# Mutating a minibinder against a STAS domain-containing protein

The target was a STAS domain-containing protein from a Planctomycetota bacterium.

Target sequence: MSESSYFVARLGQTVFVRSVGLANMKNAPMLDSFLREAVGQGASLVCVDLSACSGMDSTFMGLLVGFSQELVRTRGQLVVVNPTTQNLRLLDMLGVSAVLPVIAQVEPAALEFVVIPGNPSVSPAQRMDIVRRAHQHLIGLNAENEAKFSAFLQALEGDLAKRRAHQQG

Starting binder sequence: MPFDAFEELLDSNDEFDFLMRRLLRLADRFYRRGDWERADNALDLMYDFARFSDENSEELARFIRRFRRRIR

Structure prediction before any mutation:
Amino acid sequence: MSESSYFVARLGQTVFVRSVGLANMKNAPMLDSFLREAVGQGASLVCVDLSACSGMDSTFMGLLVGFSQELVRTRGQLVVVNPTTQNLRLLDMLGVSAVLPVIAQVEPAALEFVVIPGNPSVSPAQRMDIVRRAHQHLIGLNAENEAKFSAFLQALEGDLAKRRAHQQG
Amino acid sequence: MPFDAFEELLDSNDEFDFLMRRLLRLADRFYRRGDWERADNALDLMYDFARFSDENSEELARFIRRFRRRIR
């Protein structure tokens, strides 16, 4: 049983996200849904606080890259704040810190944070698509990521194509 | 190679276990073709996912790490 969660607050066009516990493919749909809605409603700055994040996988990091790229296109920004040493090492290993700002030791905002309202179920296909998109974003960063993830991405795309064929046929 | 024993460590059909089984099959396929680099890449990704899973992650990660050393 995971005690991991995302706490969020909004102030103007700024969205604050605090990741508590593990940030991974199991809870990625909650974050993806929230950030998609917030950006669609005009959020221009997303601040992701990792001070209480105990670990992250490539799905979480790929989501951050994807939203960062989307925000840059509309002259916004996603920033990571307060990473632990382990968090920073993980971000560096996949080249994420080269494409989005990482700022240490930012004082927490004095805001009313609430837990992201649960999305208690996403279909297996929806979760797999989130994982696929996250890894597509990581592959776009550098050749090392492409070498690491390309076979996995191709297999996942094949799985999703089979699911679509089953649903349509 | 004892991929079957590793699969017994995965105990559900949730999306995490599904992706782990997919990666294991990729690693096995590359290993059988002698493509050690791609086999190791698949195992490394399995390690990353297992290590940051909230259930039995350290046992899975240690198993994957030992297995990678045997194929290198």
């Amino acid at each position: 049983m995971s005690e991991s969660s995302y706490f969020v607050a909004r102030l103007g066009q700024t969205v604050f996200v605090r990741s508590v516990g593990l940030a991974n493919m199991k809870n990625a749909p909650m974050l993806d849904s929230f950030l998609r809605e917030a950006v669609g409603q005009g959020a221009s700055l997303v601040c992701v606080d990792l001070s209480a994040c105990s670990g992250m996988d490539s799905t979480f990091m790929g989501l951050l890259v994807g939203f960062s790229q989307e925000l840059v296109r509309t002259r916004g920004q996603l920033v990571v704040v307060n990473p632990t040493t382990q968090n920073l090492r993980l971000l560096d290993m996949l080249g994420v810190s080269a494409v989005l700002p990482v700022i240490a030791q930012v004082e927490p905002a004095a805001l009313e944070f609430v837990v992201i309202p649960g999305n208690p179920s996403v279909s297996p296909a929806q979760r797999m698509d989130i994982v696929r998109r996250a890894h597509q974003h990581l592959i776009g960063l550098n050749a090392e990521n492409e070498a690491k993830f390309s076979a996995f991405l191709q297999a996942l795309e094949g799985d999703l194509a089979k699911r679509r064929a089953h649903q349509q046929g | 190679m004892p991929f079957d024993a590793f699969e017994e460590l995965l105990d559900s059909n949730d999306e995490f276990d599904f992706l782990m089984r997919r990666l294991l099959r990729l690693a096995d396929r590359f290993y059988r073709r002698g493509d050690w680099e791609r086999a190791d890449n698949a195992l490394d990704l399995m390690y990353d996912f297992a290590r940051f899973s909230d259930e039995n992650s350290e046992e899975l990660a240690r198993f994957i790490r030992r297995f990678r050393r045997r194929i290198r």

All structures and binding outcomes described here were predicted by computation, and none was measured.

## N41Q

The binder mutation N41Q, in helix 3, ranked worse than the starting design. N41 had hydrogen-bonded to the backbone of target A147 and rested against target K148. Glutamine carries the same amide one carbon farther out, which may have spoiled that fit, but the variant could not be placed reliably enough to check. The starting design remained the running best.

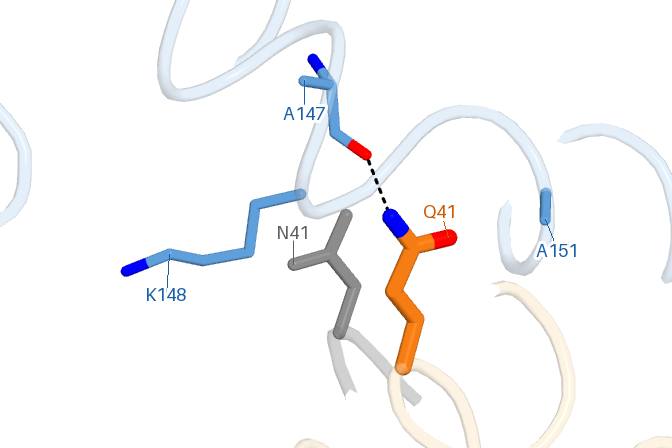
N41Q, with the old side chain in gray, the new one in orange, and target A147, K148 and A151 in blue. In every panel, a dashed line is a polar contact in that particular model; the text counts only contacts that most of the models share.

## E15R and L26Y

Together, E15R and L26Y in helix 2 gave a far poorer predicted binder and were dropped. E15 had lain against target P124 and formed a salt bridge with target R127, while L26 had touched target A155. No dependable complex emerged. Arginine could have repelled target R127, and tyrosine could have crowded the helix bearing target A155, but the two effects could not be separated.

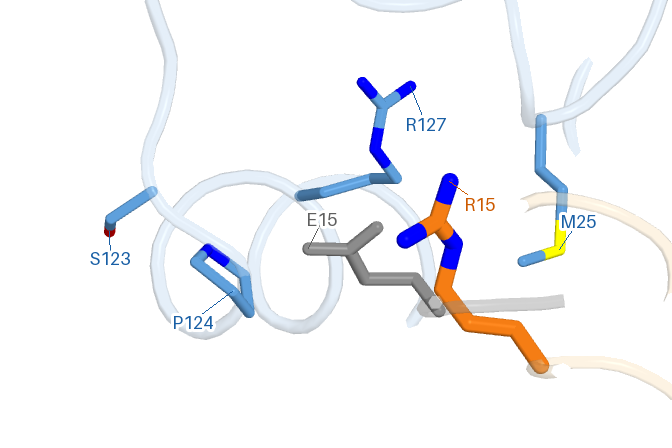
E15R, shown with target M25, S123, P124 and R127.

## F16L

With F16L in helix 2, the binder was predicted to bind much more weakly. F16 had leaned on target M25 and K26, and the variant's position on the target was uncertain. Leucine is also hydrophobic, so the result suggested that the size or flat shape of the ring mattered. F16 stayed.

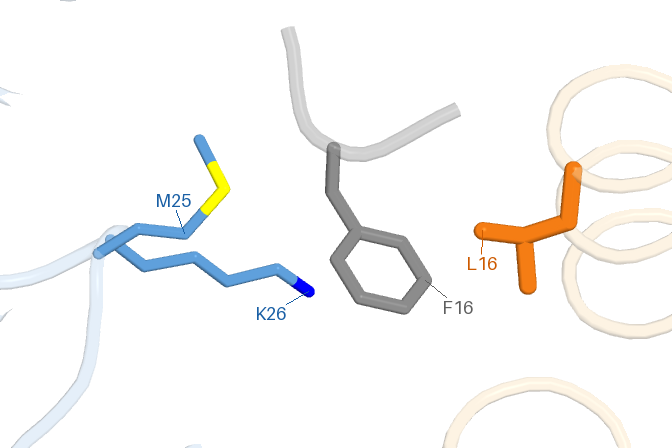
F16L laid onto the earlier design's pose, beside target M25 and K26.

## R22I and N41Y

The modelled interface improved with R22I in helix 2 and N41Y in helix 3, and this variant became the running best. R22 had touched target A155 and formed a salt bridge with target D159, whereas I22 settled against the hydrophobic target residues F152 and L156. Y41 gave up the backbone hydrogen bond but lay against target A147 and K148. Added nonpolar packing plausibly outweighed the lost polar interactions, although neither mutation could be credited alone.

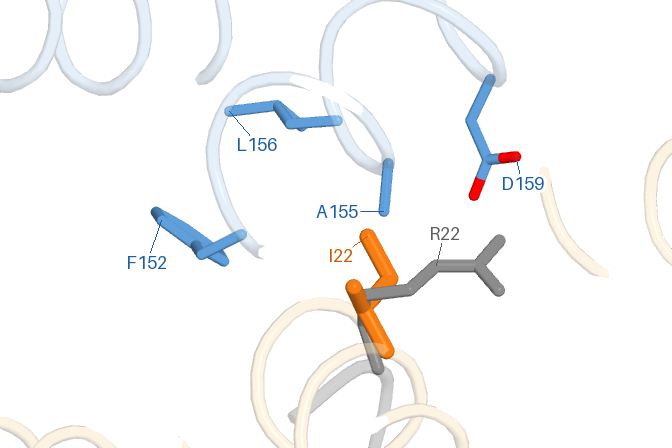
R22I, shown with target F152, A155, L156 and D159.

## F18K

F18K, in helix 2, was predicted to be neutral and was not adopted. The phenylalanine had contacted target M128 and D159. The lysine instead sat near the like charge of target R163, and binder I22 lost its contact with target L156. These changes looked unfavorable, so the contacts did not explain why the mutation was tolerated.

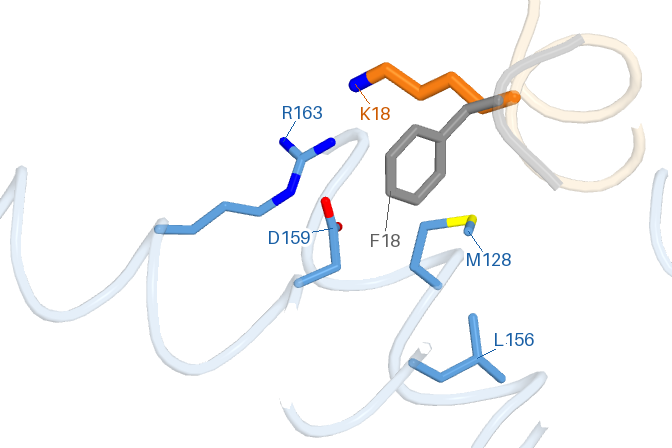
F18K, shown with target M128, L156, D159 and R163.

## F49V

The helix 3 mutation F49V ranked far worse than the running best and was discarded. F49 had contacted target M25 in that design, and in the starting design it had also reached target D57, H135 and F152. The variant had no trustworthy binding geometry. A short, branched valine probably could not fill the space occupied by the ring, and valine is also less suited to a helix.

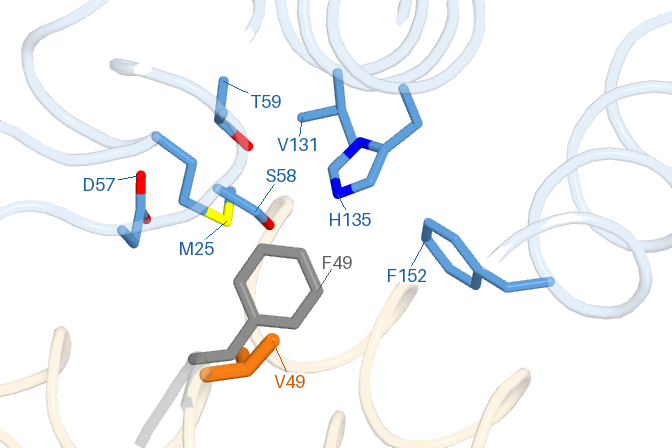
F49V laid onto the earlier design's pose, among target residues including M25, D57, H135 and F152.

## L23F and L26M

Combining L23F and L26M in helix 2 was predicted to be strongly deleterious, so both leucines stayed. L23 had met target F152, and L26 had covered target A151, F152 and A155. The new side chains could not be located with confidence. A bulkier ring or a longer, more flexible chain may have upset a close fit around target F152, and either could have been responsible.

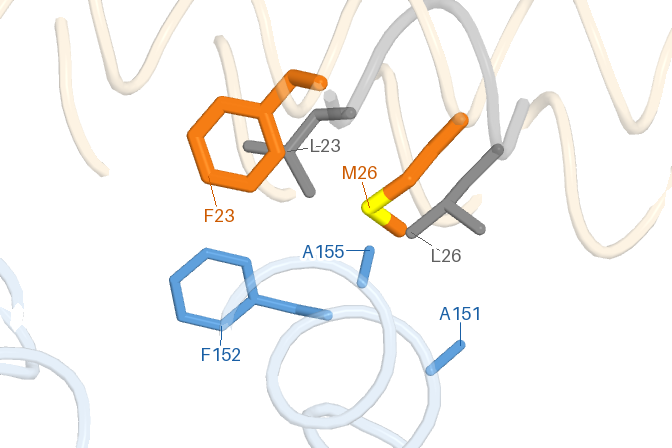
L23F and L26M, shown with target A151, F152 and A155.

## D48M

D48M, in helix 3, produced a better predicted binder and was carried forward. D48 had only grazed target D57, another acidic residue. M48 packed against target D57 and S58, and binder F52 gained a contact with target L22. The likely benefit was that methionine removed a negative charge from beside a carboxylate while supplying a flexible chain that could follow the target's surface.

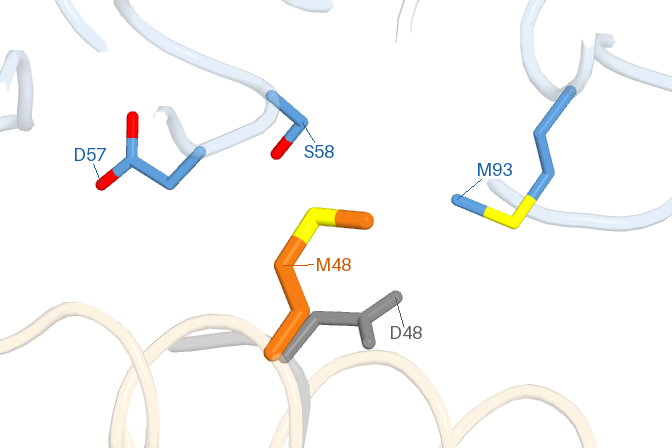
D48M, shown with target D57, S58 and M93.

## F16D

The modelled interface deteriorated with F16D in helix 2, and the running best was unchanged. By this stage F16 made only light contact with target M25, and D16 merely brushed target M25, K26 and R127. The larger change was next door, where binder E15 lost its salt bridge to target R127 and its packing against target R127 and M128. Binder F49 did gain target H135. The ring may have helped to position its neighbor, a role that its own sparse contacts would not reveal.

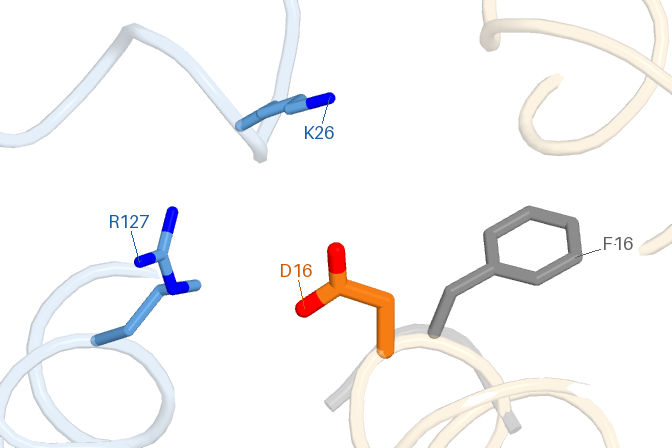
F16D, shown with target K26 and R127.

## F16P and Y41F

A variant carrying F16P and Y41F was predicted to bind far more weakly and was set aside. P16 lay against target M25 and K26, and the ring at position 41 shifted from target A147 and K148 to target K148 and F149. Binder E15 gained target M25 and binder M48 gained target M93, while binder L19 lost target M128.

These contacts did not account for so large a decline. Proline lacks a backbone amide hydrogen and may have strained helix 2, although a cost from removing the tyrosine hydroxyl could not be excluded.

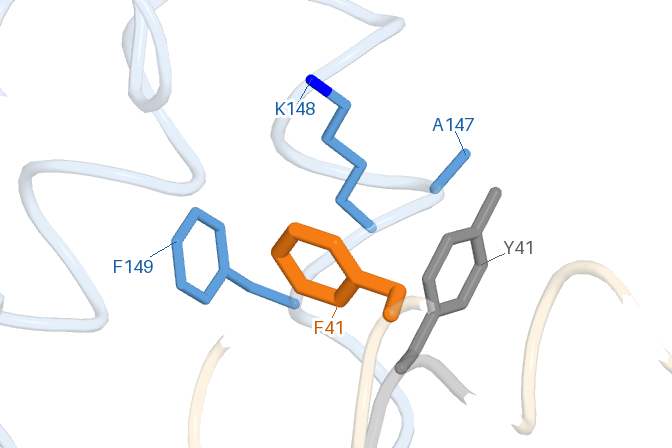
Y41F, shown with target A147, K148 and F149.

## L19F and S53D

L19F in helix 2, paired with S53D in the loop after helix 3, ranked worse and was not kept. L19 had nestled among target M25, M128, V131 and F152, and F19 added target R127 and L156. S53 had skimmed target L22 and N24, whereas D53 formed a salt bridge with target K26.

Binder F16 and F49 also gained contacts. However, binder E15 lost target M128, binder I22 lost target L156, and binder R25 lost its salt bridge to target D159. One reading was that the larger ring displaced helix 2 at its neighbors' expense, though the pairing left the cause open.

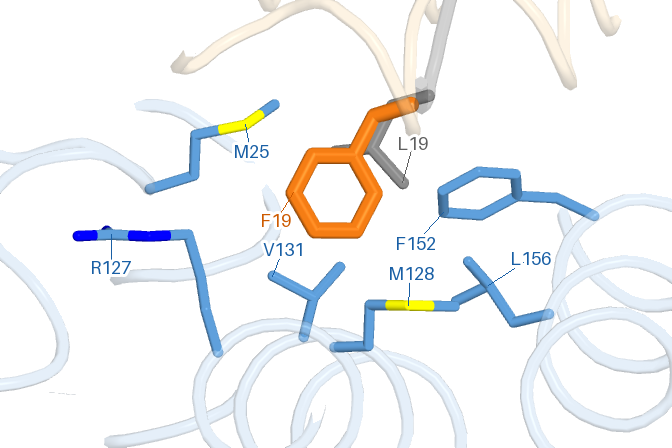
L19F, shown with target M25, R127, M128, V131, F152 and L156.

## E15K and L45F

With E15K in helix 2 and L45F in helix 3, the design was a much poorer predicted binder, and neither mutation was retained. E15 had contacted target P124, R127 and M128, pairing its charge with the arginine, while L45 had fitted against target F149 and F152. The variant yielded no reliable arrangement. Charge repulsion at position 15 and crowding at position 45 were both plausible causes.

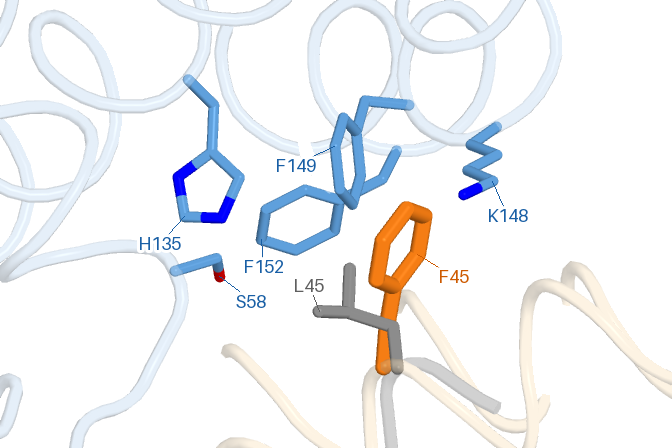
L45F laid onto the earlier design's pose, near target S58, H135, K148, F149 and F152.

## A61L

A61L, in helix 4, was predicted to be beneficial and joined the running best. Neither alanine nor leucine made a consistent contact with the target, although binder F49 gained one with target H135. Leucine might have adjusted the binder's internal packing and so influenced helix 3, but no direct contact explained the gain.

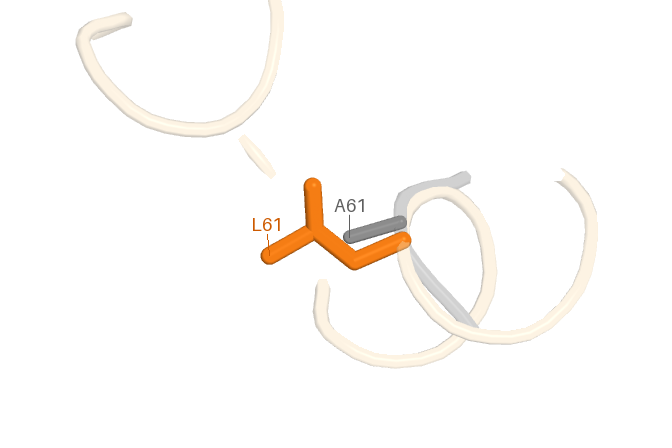
A61L, with no target residue close enough to be drawn.

## E15Y

The helix 2 variant E15Y ranked about level with the running best, so E15 remained. Tyrosine gave up the salt bridge to target R127 and the contact with target P124, and spread across target M25, K26, R127 and M128. Binder F49 gained target F152, while binder F18 lost target R163. Broader packing apparently compensated for the missing charge pair, suggesting that an acid was not essential here.

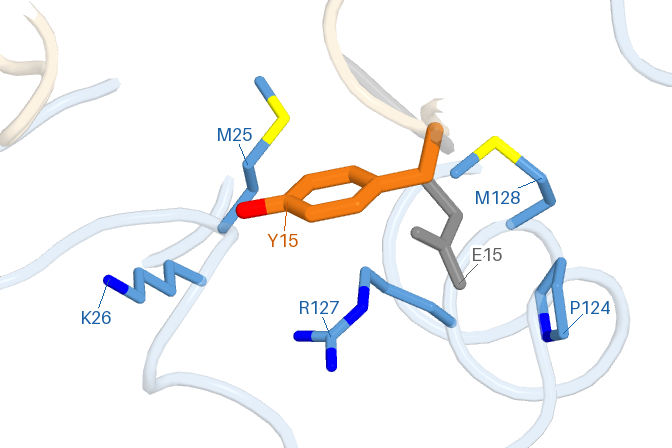
E15Y, shown with target M25, K26, P124, R127 and M128.

## I22T and S53D

The variant with I22T in helix 2 and S53D in the loop was predicted to bind more tightly and became the running best. I22 had lain against target F152, L156 and D159. The smaller T22 touched target A155 and hydrogen-bonded to target D159. D53 again replaced the glancing contacts of serine with a salt bridge to target K26. Nearby, binder F18 gained target L160 and binder L19 gained target L156.

Both new side chains had polar partners, and threonine may also have let its neighbors approach more closely. S53D had now appeared in a poorer variant and a better one, so its own contribution remained unresolved.

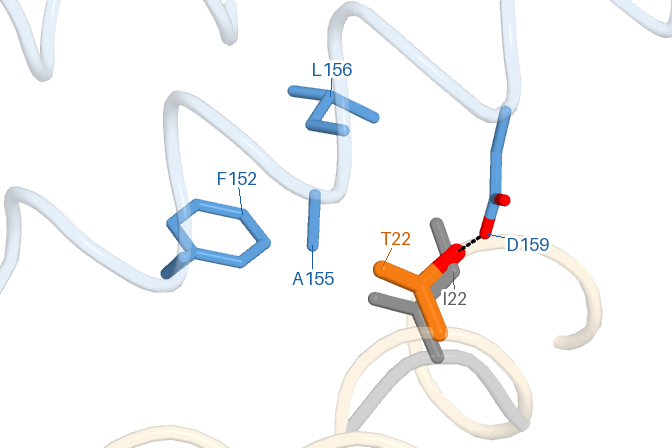
I22T, shown with target F152, A155, L156 and D159.

## M20K and F67A

M20K in helix 2 and F67A in helix 4 were jointly predicted to be deleterious and were left out. Neither position had a persistent target contact before or after. Even so, binder E15 lost target P124 and M128 and binder F18 lost target L156, while binder F49 gained target F152. Replacing large hydrophobic side chains may have loosened the binder's own fold and altered how helix 2 was presented.

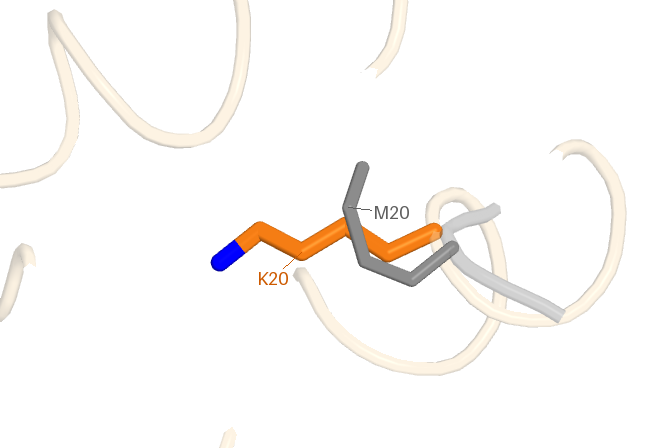
M20K, with no target residue near enough to be shown.

## R33Q and A42N

Predicted binding was essentially unchanged by R33Q in helix 2 and A42N in helix 3, and the running best stood. Position 33 made no lasting target contact with either side chain, and position 42 went from none to a faint touch on target F152. Binder F49 gained target F152, whereas binder F18 lost target L156, L160 and R163. As with F18K, the design seemed to tolerate losing contacts at position 18.

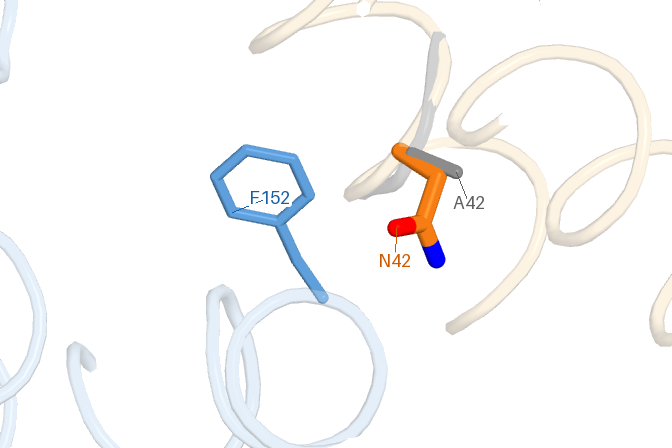
A42N, shown with target F152.

## The final design: R22T, N41Y, D48M, S53D and A61L

The overall best was the variant produced by I22T and S53D, which also carried N41Y, D48M and A61L. It ranked far better than the starting design, and its interface was predicted with confidence.

Final binder sequence: MPFDAFEELLDSNDEFDFLMRTLLRLADRFYRRGDWERADYALDLMYMFARFDDENSEELLRFIRRFRRRIR

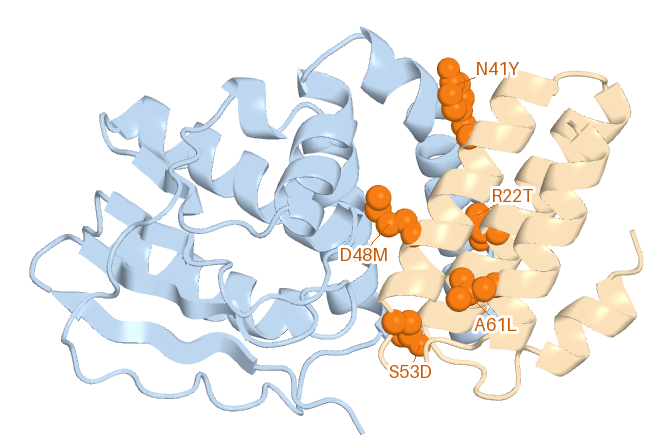
The whole final complex, with the target in pale blue, the binder in pale orange, and side chains that differ from the start as orange spheres.

## What this target wants from a binder

The predictions favored a closely fitted hydrophobic face on binder helices 2 and 3. Binder L19, L23, L26 and L45 surrounded target F152, with L19 also reaching target M25, M128, V131 and L156. Leucine was the safest choice at these positions: every variant that put an aromatic ring at one of them ranked worse, although each carried a second mutation. Phenylalanine was preferred at binder positions 16 and 49, near target K26 and M25 respectively, where single mutations to smaller residues were predicted to be deleterious. Binder F52, which was never varied, packed among target L22, G55, M56 and L90 and made a backbone hydrogen bond to target N24.

Around this core, the models favored methionine over aspartate at binder position 48, beside target D57, and leucine over alanine at position 61, away from the interface. The best design also placed binder Y41 against target A147 and K148, binder T22 and R25 opposite target D159, and binder D53 opposite target K26, though Y41, T22 and D53 each arrived with another mutation. Binder position 15 accepted glutamate or tyrosine, and position 18 tolerated lysine.

The predictions argued against shrinking binder F16 or F49. Less directly, through paired mutations, they also counselled against enlarging the central leucines, placing a positive charge at binder position 15 beside target R127, introducing proline at position 16, and stripping out hydrophobic residues that may support the binder's fold.